Residue replacements in a minibinder against an Alkalimonas LprI-like protein

The target is the lysozyme inhibitor LprI-like N-terminal domain-containing protein from Alkalimonas.

Target sequence: MIFSLTLLAVSLHTAAIEELCPWPESGSQQQRYHQQLSCYDRELVKARRSLAQWEQHHTFVLQQHSQRTGRPAAFNSFKSAQETFAQLKEQHCRWQYQLQLPDVQQGAAYYKRCQLQLIKQRTEQLESLAAR

Starting minibinder: VSEERVELIRAMVREHFPDPEEAERVAREAIAKFGGRIASEDELIFAVFRYLDEIRQTLVAREADR

Here is the predicted structure of the unmutated complex.
């Protein structure tokens, strides 16, 4: 029952996402699943748009920096970092889905929570860097 | 194409698309795409899930824009 600090941190992030789209209190199992899936999908649309907004912000700032200084390295490195983040996110959430098999419903739930968690964390990082 | 793979794909499509007519249309598309040989069942299941999820995410995004 004793968890490491690392396990506690992961559990807290998972709990926050689960509170955003809780398992519905009523309905058949299929109705509850579809309601939860719909909630995750709507939250993912919002989260992906917010991340895209902050990516566009940093892209603009770094393009201006490159034009002003003649040094494009920071801009190029940011592009590569975001491409790597997208690949890591997909790979990390893939094995979280597959760990639940043969339960494809739990697989989908774990995948979507994983996507939401990583997207929101990255968005906060980009937002913080812009606020400096 | 094994009947077991076809039924697995159909079952997954029904989980993502409750409307029977839409589910049948999407199932035929998914069977055409994944019904051939794929190395393992777990790789097939994830590939089908990702295909269906991308379709669903496109639809949800369009609804949010209306």
């Amino acid at each position: 029952m004793i968890f490491s600090l690392t396990l506690l941190a992961v559990s807290l992030h998972t709990a926050a996402i689960e509170e955003l789209c809780p398992w519905p209190e009523s309905g058949s199992q299929q109705q509850r699943y579809h309601q939860q899936l719909s909630c995750y999908d709507r939250e993912l649309v919002k989260a992906r748009r917010s991340l895209a907004q902050w990516e566009q912000h940093h892209t603009f700032v770094l393009q201006q920096h490159s034009q002003r200084t003649g040094r494009p390295a920071a801009f190029n490195s940011f592009k590569s970092a975001q491409e790597t983040f997208a690949q890591l996110k997909e790979q990390h959430c893939r094995w979280q889905y597959q760990l639940q098999l043969p339960d494809v419903q739990q697989g989908a739930a774990y995948y979507k929570r994983c996507q939401l968690q990583l997207i929101k964390q990255r968005t906060e990082q980009l937002e913080s860097l812009a606020a400096r | 194409v094994s009947e077991e793979r076809v039924e697995l794909i159909r079952a997954m499509v029904r989980e993502h698309f409750p409307d029977p007519e839409e589910a049948e249309r999407v199932a035929r598309e998914a069977i055409a795409k994944f019904g051939g040989r794929i190395a393992s069942e777990d790789e097939l299941i994830f590939a089908v899930f990702r295909y269906l999820d991308e379709i669903r995410q496109t639809l949800v995004a369009r609804e949010a824009d209306r």

All structures and effects on binding described here were predicted by computation, not measured.

1. The first design replaced R to F at position 50 and D to M at position 65, both in the binder's third helix. The modelled interface deteriorated. R50 had formed a salt bridge with target E90 and a hydrogen bond to target Y111, whereas phenylalanine only grazed them. M65 lost the salt bridge to target R49. Losing these charge pairs may have been the cost, and the starting sequence remained the working design.

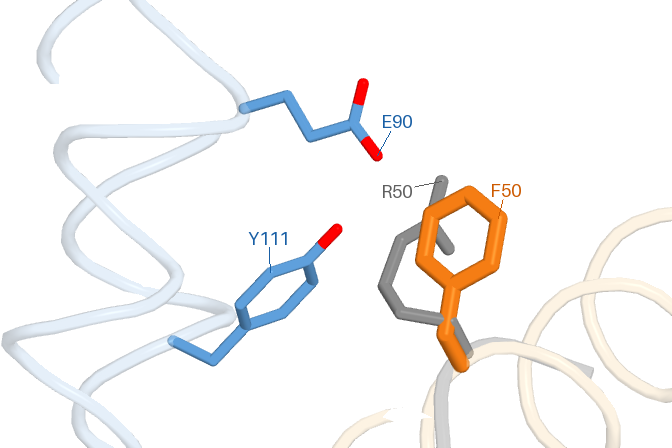
R to F at position 50 near target E90 and Y111, with the old side chain gray, the new one orange and target residues blue. In every panel, a dashed line is a polar contact in that particular model; some don't hold up in repeat predictions, and the text doesn't count them.

2. Replacing E to F at position 15, in the first helix, left predicted binding unchanged. Glutamate had hydrogen-bonded to target Q30 and Q105, while the ring lay against target Y33, L37 and Q105. Nonpolar contact apparently made up for the lost bonds. The replacement was not kept.

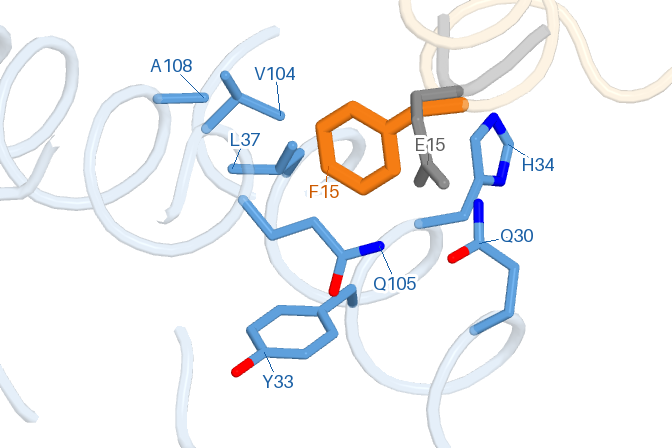
E to F at position 15, with target Q30, Y33, L37 and Q105.

3. This design combined M to A at position 12, R to A at position 14 and D to E at position 65. It performed like the working design in silico and was set aside. The first-helix replacements exchanged a faint contact with target Y97 for one with target H34. E65 kept its charge but lost the bridge to target R49, suggesting that this pair mattered little.

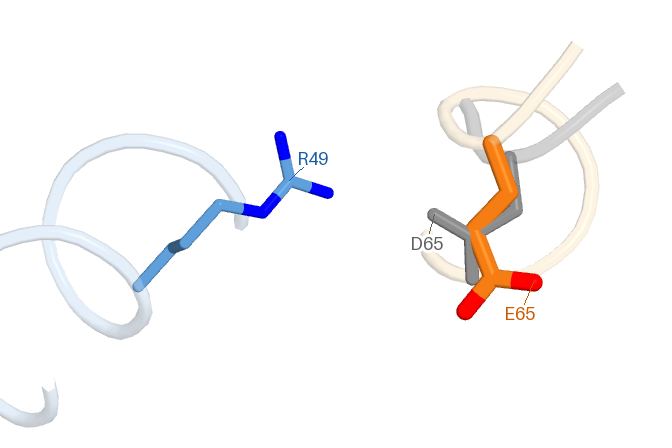
D to E at position 65, with target R49.

4. With D to Q at position 42, early in the third helix, the modelled interface held steady. Glutamine still rested against target L101, although the backbone hydrogen bond to target Q98 disappeared. Neither that bond nor the negative charge seemed essential, and D42 stayed.

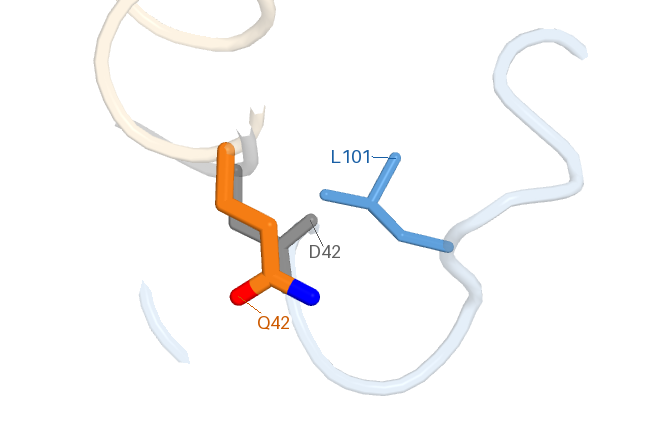
D to Q at position 42, with target L101.

5. Replacing D to H at position 53, midway along the third helix, gave a better predicted binder. Aspartate had paired with target K112 but sat close to the like charge of target D41. Histidine hydrogen-bonded to K112 and lay against both it and target Y111, while binder E54 gained a salt bridge to target R48. Relief of repulsion and added ring contact probably explain the gain. This became the working design.

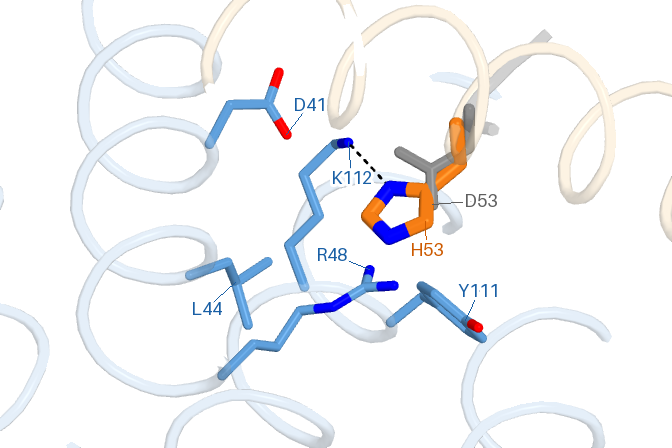
D to H at position 53, with target D41, R48, Y111 and K112.

6. Predicted binding was unchanged by F to W at position 46, in the third helix. Phenylalanine had nestled among target R94, Y97, Q98 and Y111, and tryptophan touched the same residues except Q98. The site accommodated the larger ring without evident benefit, so the replacement was not adopted.

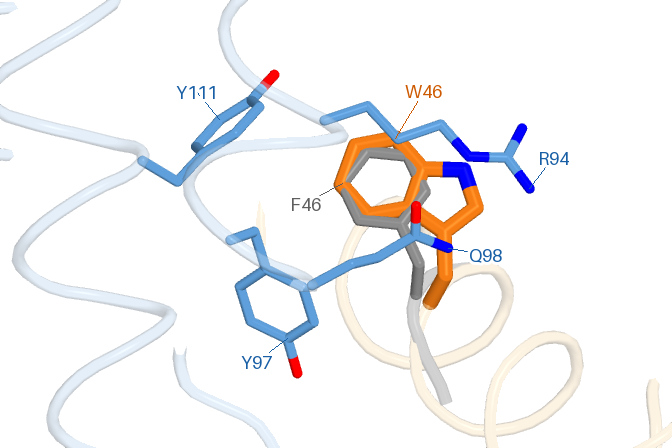
F to W at position 46, with target R94, Y97, Q98 and Y111.

7. A design with D to G at position 42 and R to Q at position 50 underperformed severely in silico and was discarded. D42 had touched target L101, and R50 had engaged target E90 and Y111. The variant could not be placed reliably on the target, so its contacts offer no explanation. Glycine may have loosened the helix, but the two effects cannot be separated.

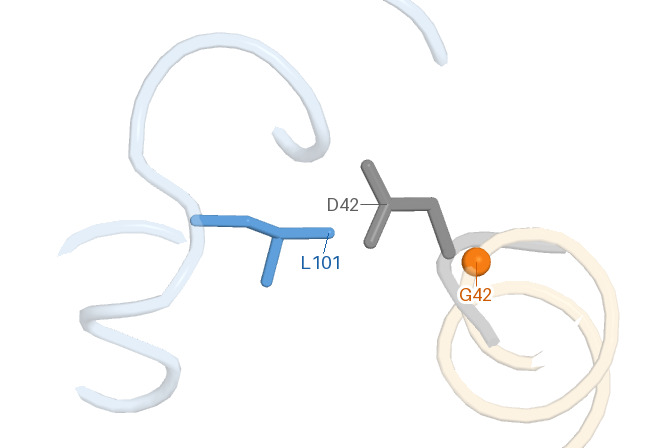
D to G at position 42 near target L101, with the variant superimposed on the earlier design's pose.

8. Next came R to K at position 37, I to A at position 45 and F to W at position 46. The modelled interface improved, and all were carried forward. Loop position 37 had no lasting target contact either way. Isoleucine had leaned on target Y97 and L101; alanine kept L101 and made a backbone hydrogen bond to Y97. W46 reached target R94, Y97, Q98 and Y111, and binder M12 now met target V104. Since tryptophan alone had been neutral, a smaller neighbor may have let it settle better, though this was not isolated.

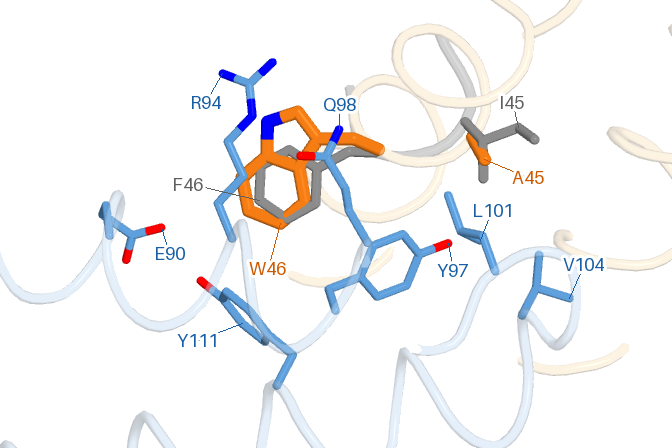
I to A at position 45 and F to W at position 46, with target R94, Y97, Q98, L101 and Y111.

9. Replacing V to I at position 60 and D to S at position 65, late in the third helix, made no difference to predicted binding. Isoleucine covered target D41, R42 and V45 just as valine had. Serine gave up the bridge to target R49, which again looked dispensable. Neither was retained.

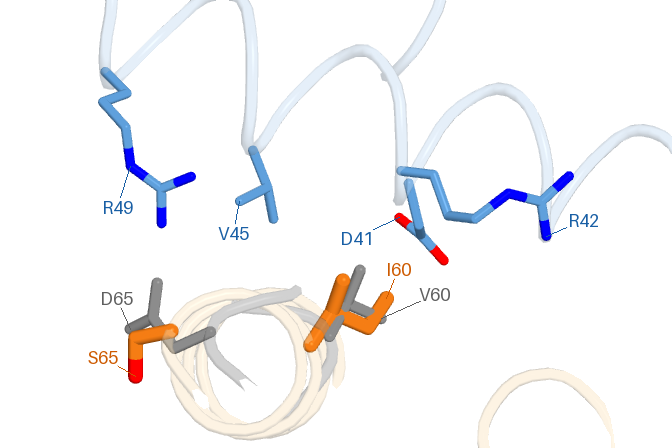
V to I at position 60 and D to S at position 65, with target D41, R42, V45 and R49.

10. The design with R to N at position 50 and H to F at position 53 matched the working design in silico and was not kept. N50 lost the bridge to target E90 and only brushed target Y111. F53 gave up the hydrogen bond to target K112 but extended the ring's contacts to target L44. Either the E90 bridge was not essential or the extra nonpolar contact offset its loss.

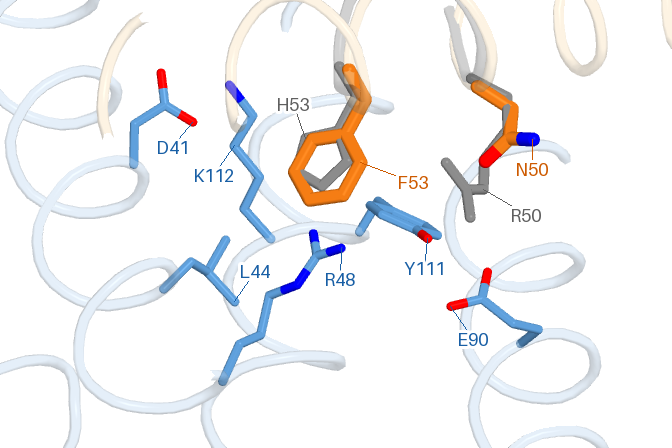
R to N at position 50 and H to F at position 53, with target L44, E90, Y111 and K112.

11. Predicted binding improved with F to I at position 17 and A to L at position 64. Loop position 17 made no persistent target contact before or after. Near the end of the third helix, alanine had only skimmed target R49, whereas leucine reached target R42 and V45. That added hydrophobic contact is the likelier cause, although leucine was not tested alone. Both entered the working design.

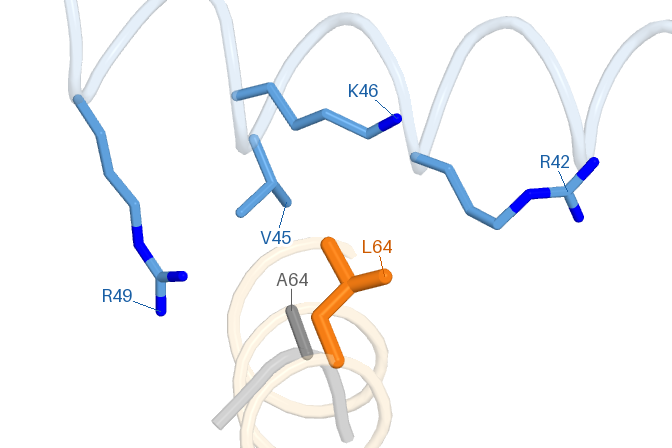
A to L at position 64, with target R42, V45, K46 and R49.

12. Replacing E to Y at position 15 and H to F at position 16 produced a poorer predicted binder, which was dropped. Y15 lost glutamate's hydrogen bond to target Q105 but touched target V104 and made a backbone bond to target H34. F16 pressed against target L37 and A108, where histidine had only grazed A108. Meanwhile, binder D42, E43 and W46 all lost contact with target Q98. The paired rings may have shifted the third helix.

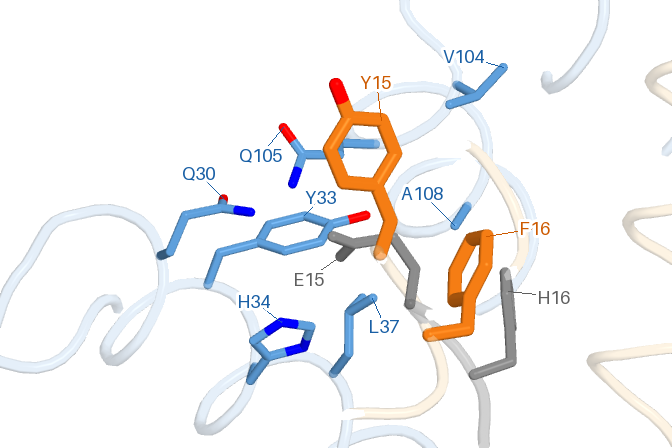
E to Y at position 15 and H to F at position 16, with target H34, L37, V104, Q105 and A108.

13. This design carried A to L at position 11, E to A at position 21 and R to K at position 50. The modelled interface was no better or worse. L11 gained only a glancing contact with target V104, and position 21, in the second helix, stayed out of contact. Lysine preserved the bridge to target E90 and hydrogen-bonded to target Y111, apparently an adequate stand-in for arginine. None was carried forward.

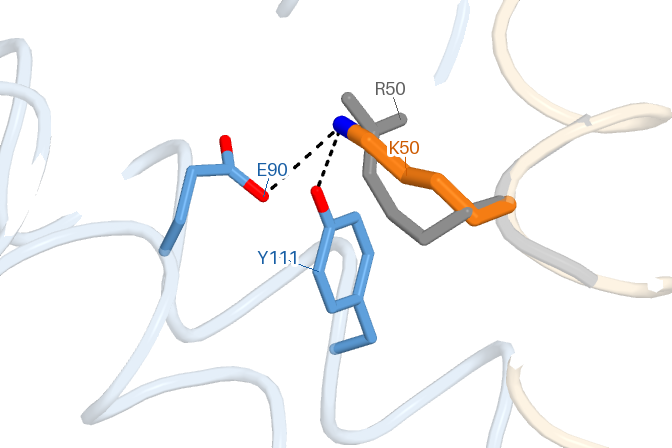
R to K at position 50, with target E90 and Y111.

14. L to R at position 8 together with V to T at position 60 left predicted binding where it was. The first-helix replacement removed only a marginal contact with target V104. Threonine, shaped much like valine, still met target D41, R42 and V45. The working design stayed the same.

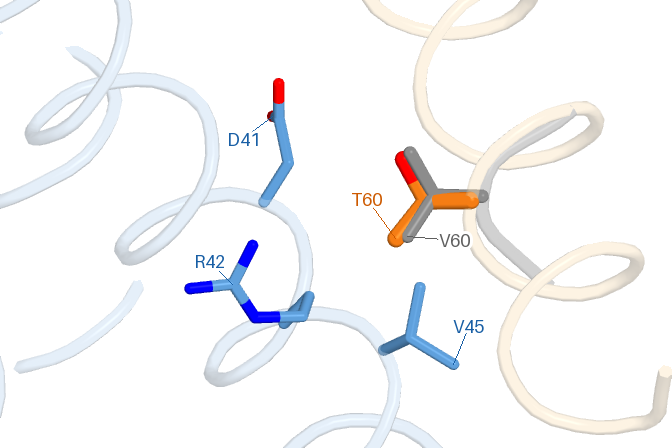
V to T at position 60, with target D41, R42 and V45.

15. Replacing T to E at position 58 gave an equivalent predicted binder and was not kept. Although in the third helix, neither side chain engaged the target, so the new charge presumably had no partner.

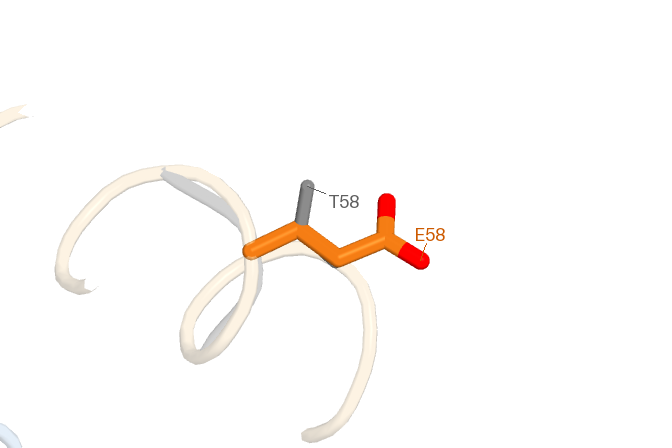
T to E at position 58, with no target residue close enough to draw.

16. A design with E to Q at position 15, E to D at position 41 and R to K at position 50 performed about the same in silico and was passed over. Q15 traded hydrogen bonds to target H34 and Q105 for surface contact with target Y33 and Q105. Binder position 41 remained out of contact, and lysine again maintained the bridge to target E90.

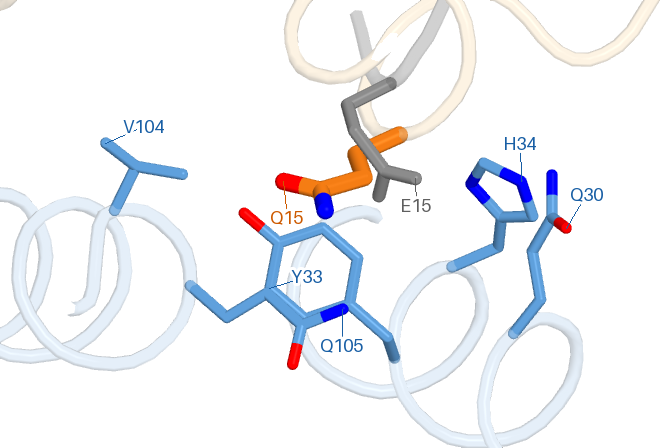
E to Q at position 15, with target Y33, H34 and Q105.

17. With R to G at position 50, E to H at position 54 and Q to T at position 57, predicted binding was reduced. G50 abandoned target E90 and Y111, and H54 lost the salt bridge to target R48. The shorter T57 still bonded to R48 but no longer to target D41. Thinning this polar network, or placing glycine mid-helix, could account for the decline. None was kept.

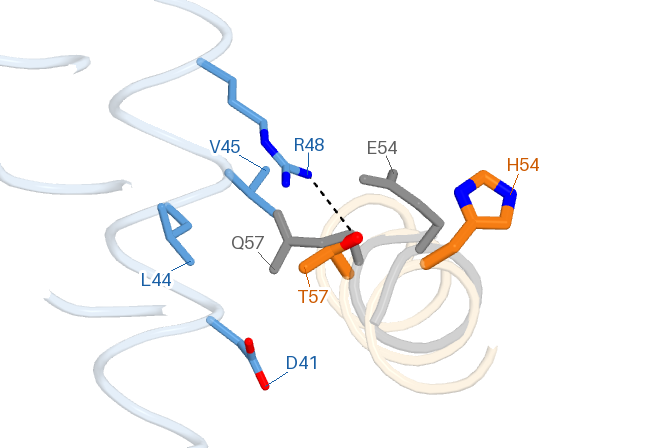
E to H at position 54 and Q to T at position 57, with target D41, L44, V45 and R48.

The best overall was design 11, a far better predicted binder than the start, with a confidently modelled interface. It carried I17, K37, A45, W46, H53 and L64.

Final sequence: VSEERVELIRAMVREHIPDPEEAERVAREAIAKFGGKIASEDELAWAVFRYLHEIRQTLVARELDR

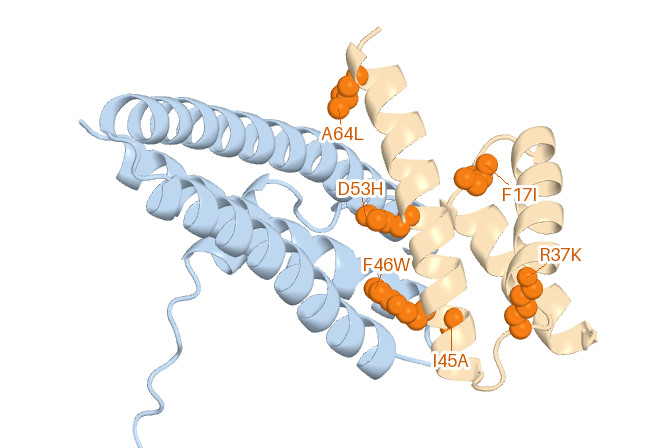
The final complex, with the target pale blue, the binder pale orange and side chains that differ from the start as orange spheres.

The predictions favor an interface carried by the binder's third helix. Aromatic residues at binder positions 46 and 49 cover the patch around target Y97 and Y111, with tryptophan at 46 favored in the company of alanine at 45. Position 53 suits an uncharged ring, with histidine preferred to an acid beside target D41. Valine, isoleucine or threonine fits position 60, and leucine at 64 appears to extend coverage of target R42 and V45.

Among polar contacts, the models support arginine or lysine at binder position 50 opposite target E90, though asparagine was tolerated alongside F53. They also support keeping binder E54 and Q57 opposite target R48 and D41. Binder positions 15 and 65 are more permissive. The predictions argue against paired aromatics at 15 and 16, stripping several polar contacts at once, and glycine in the third helix, although each was seen only in designs with multiple replacements.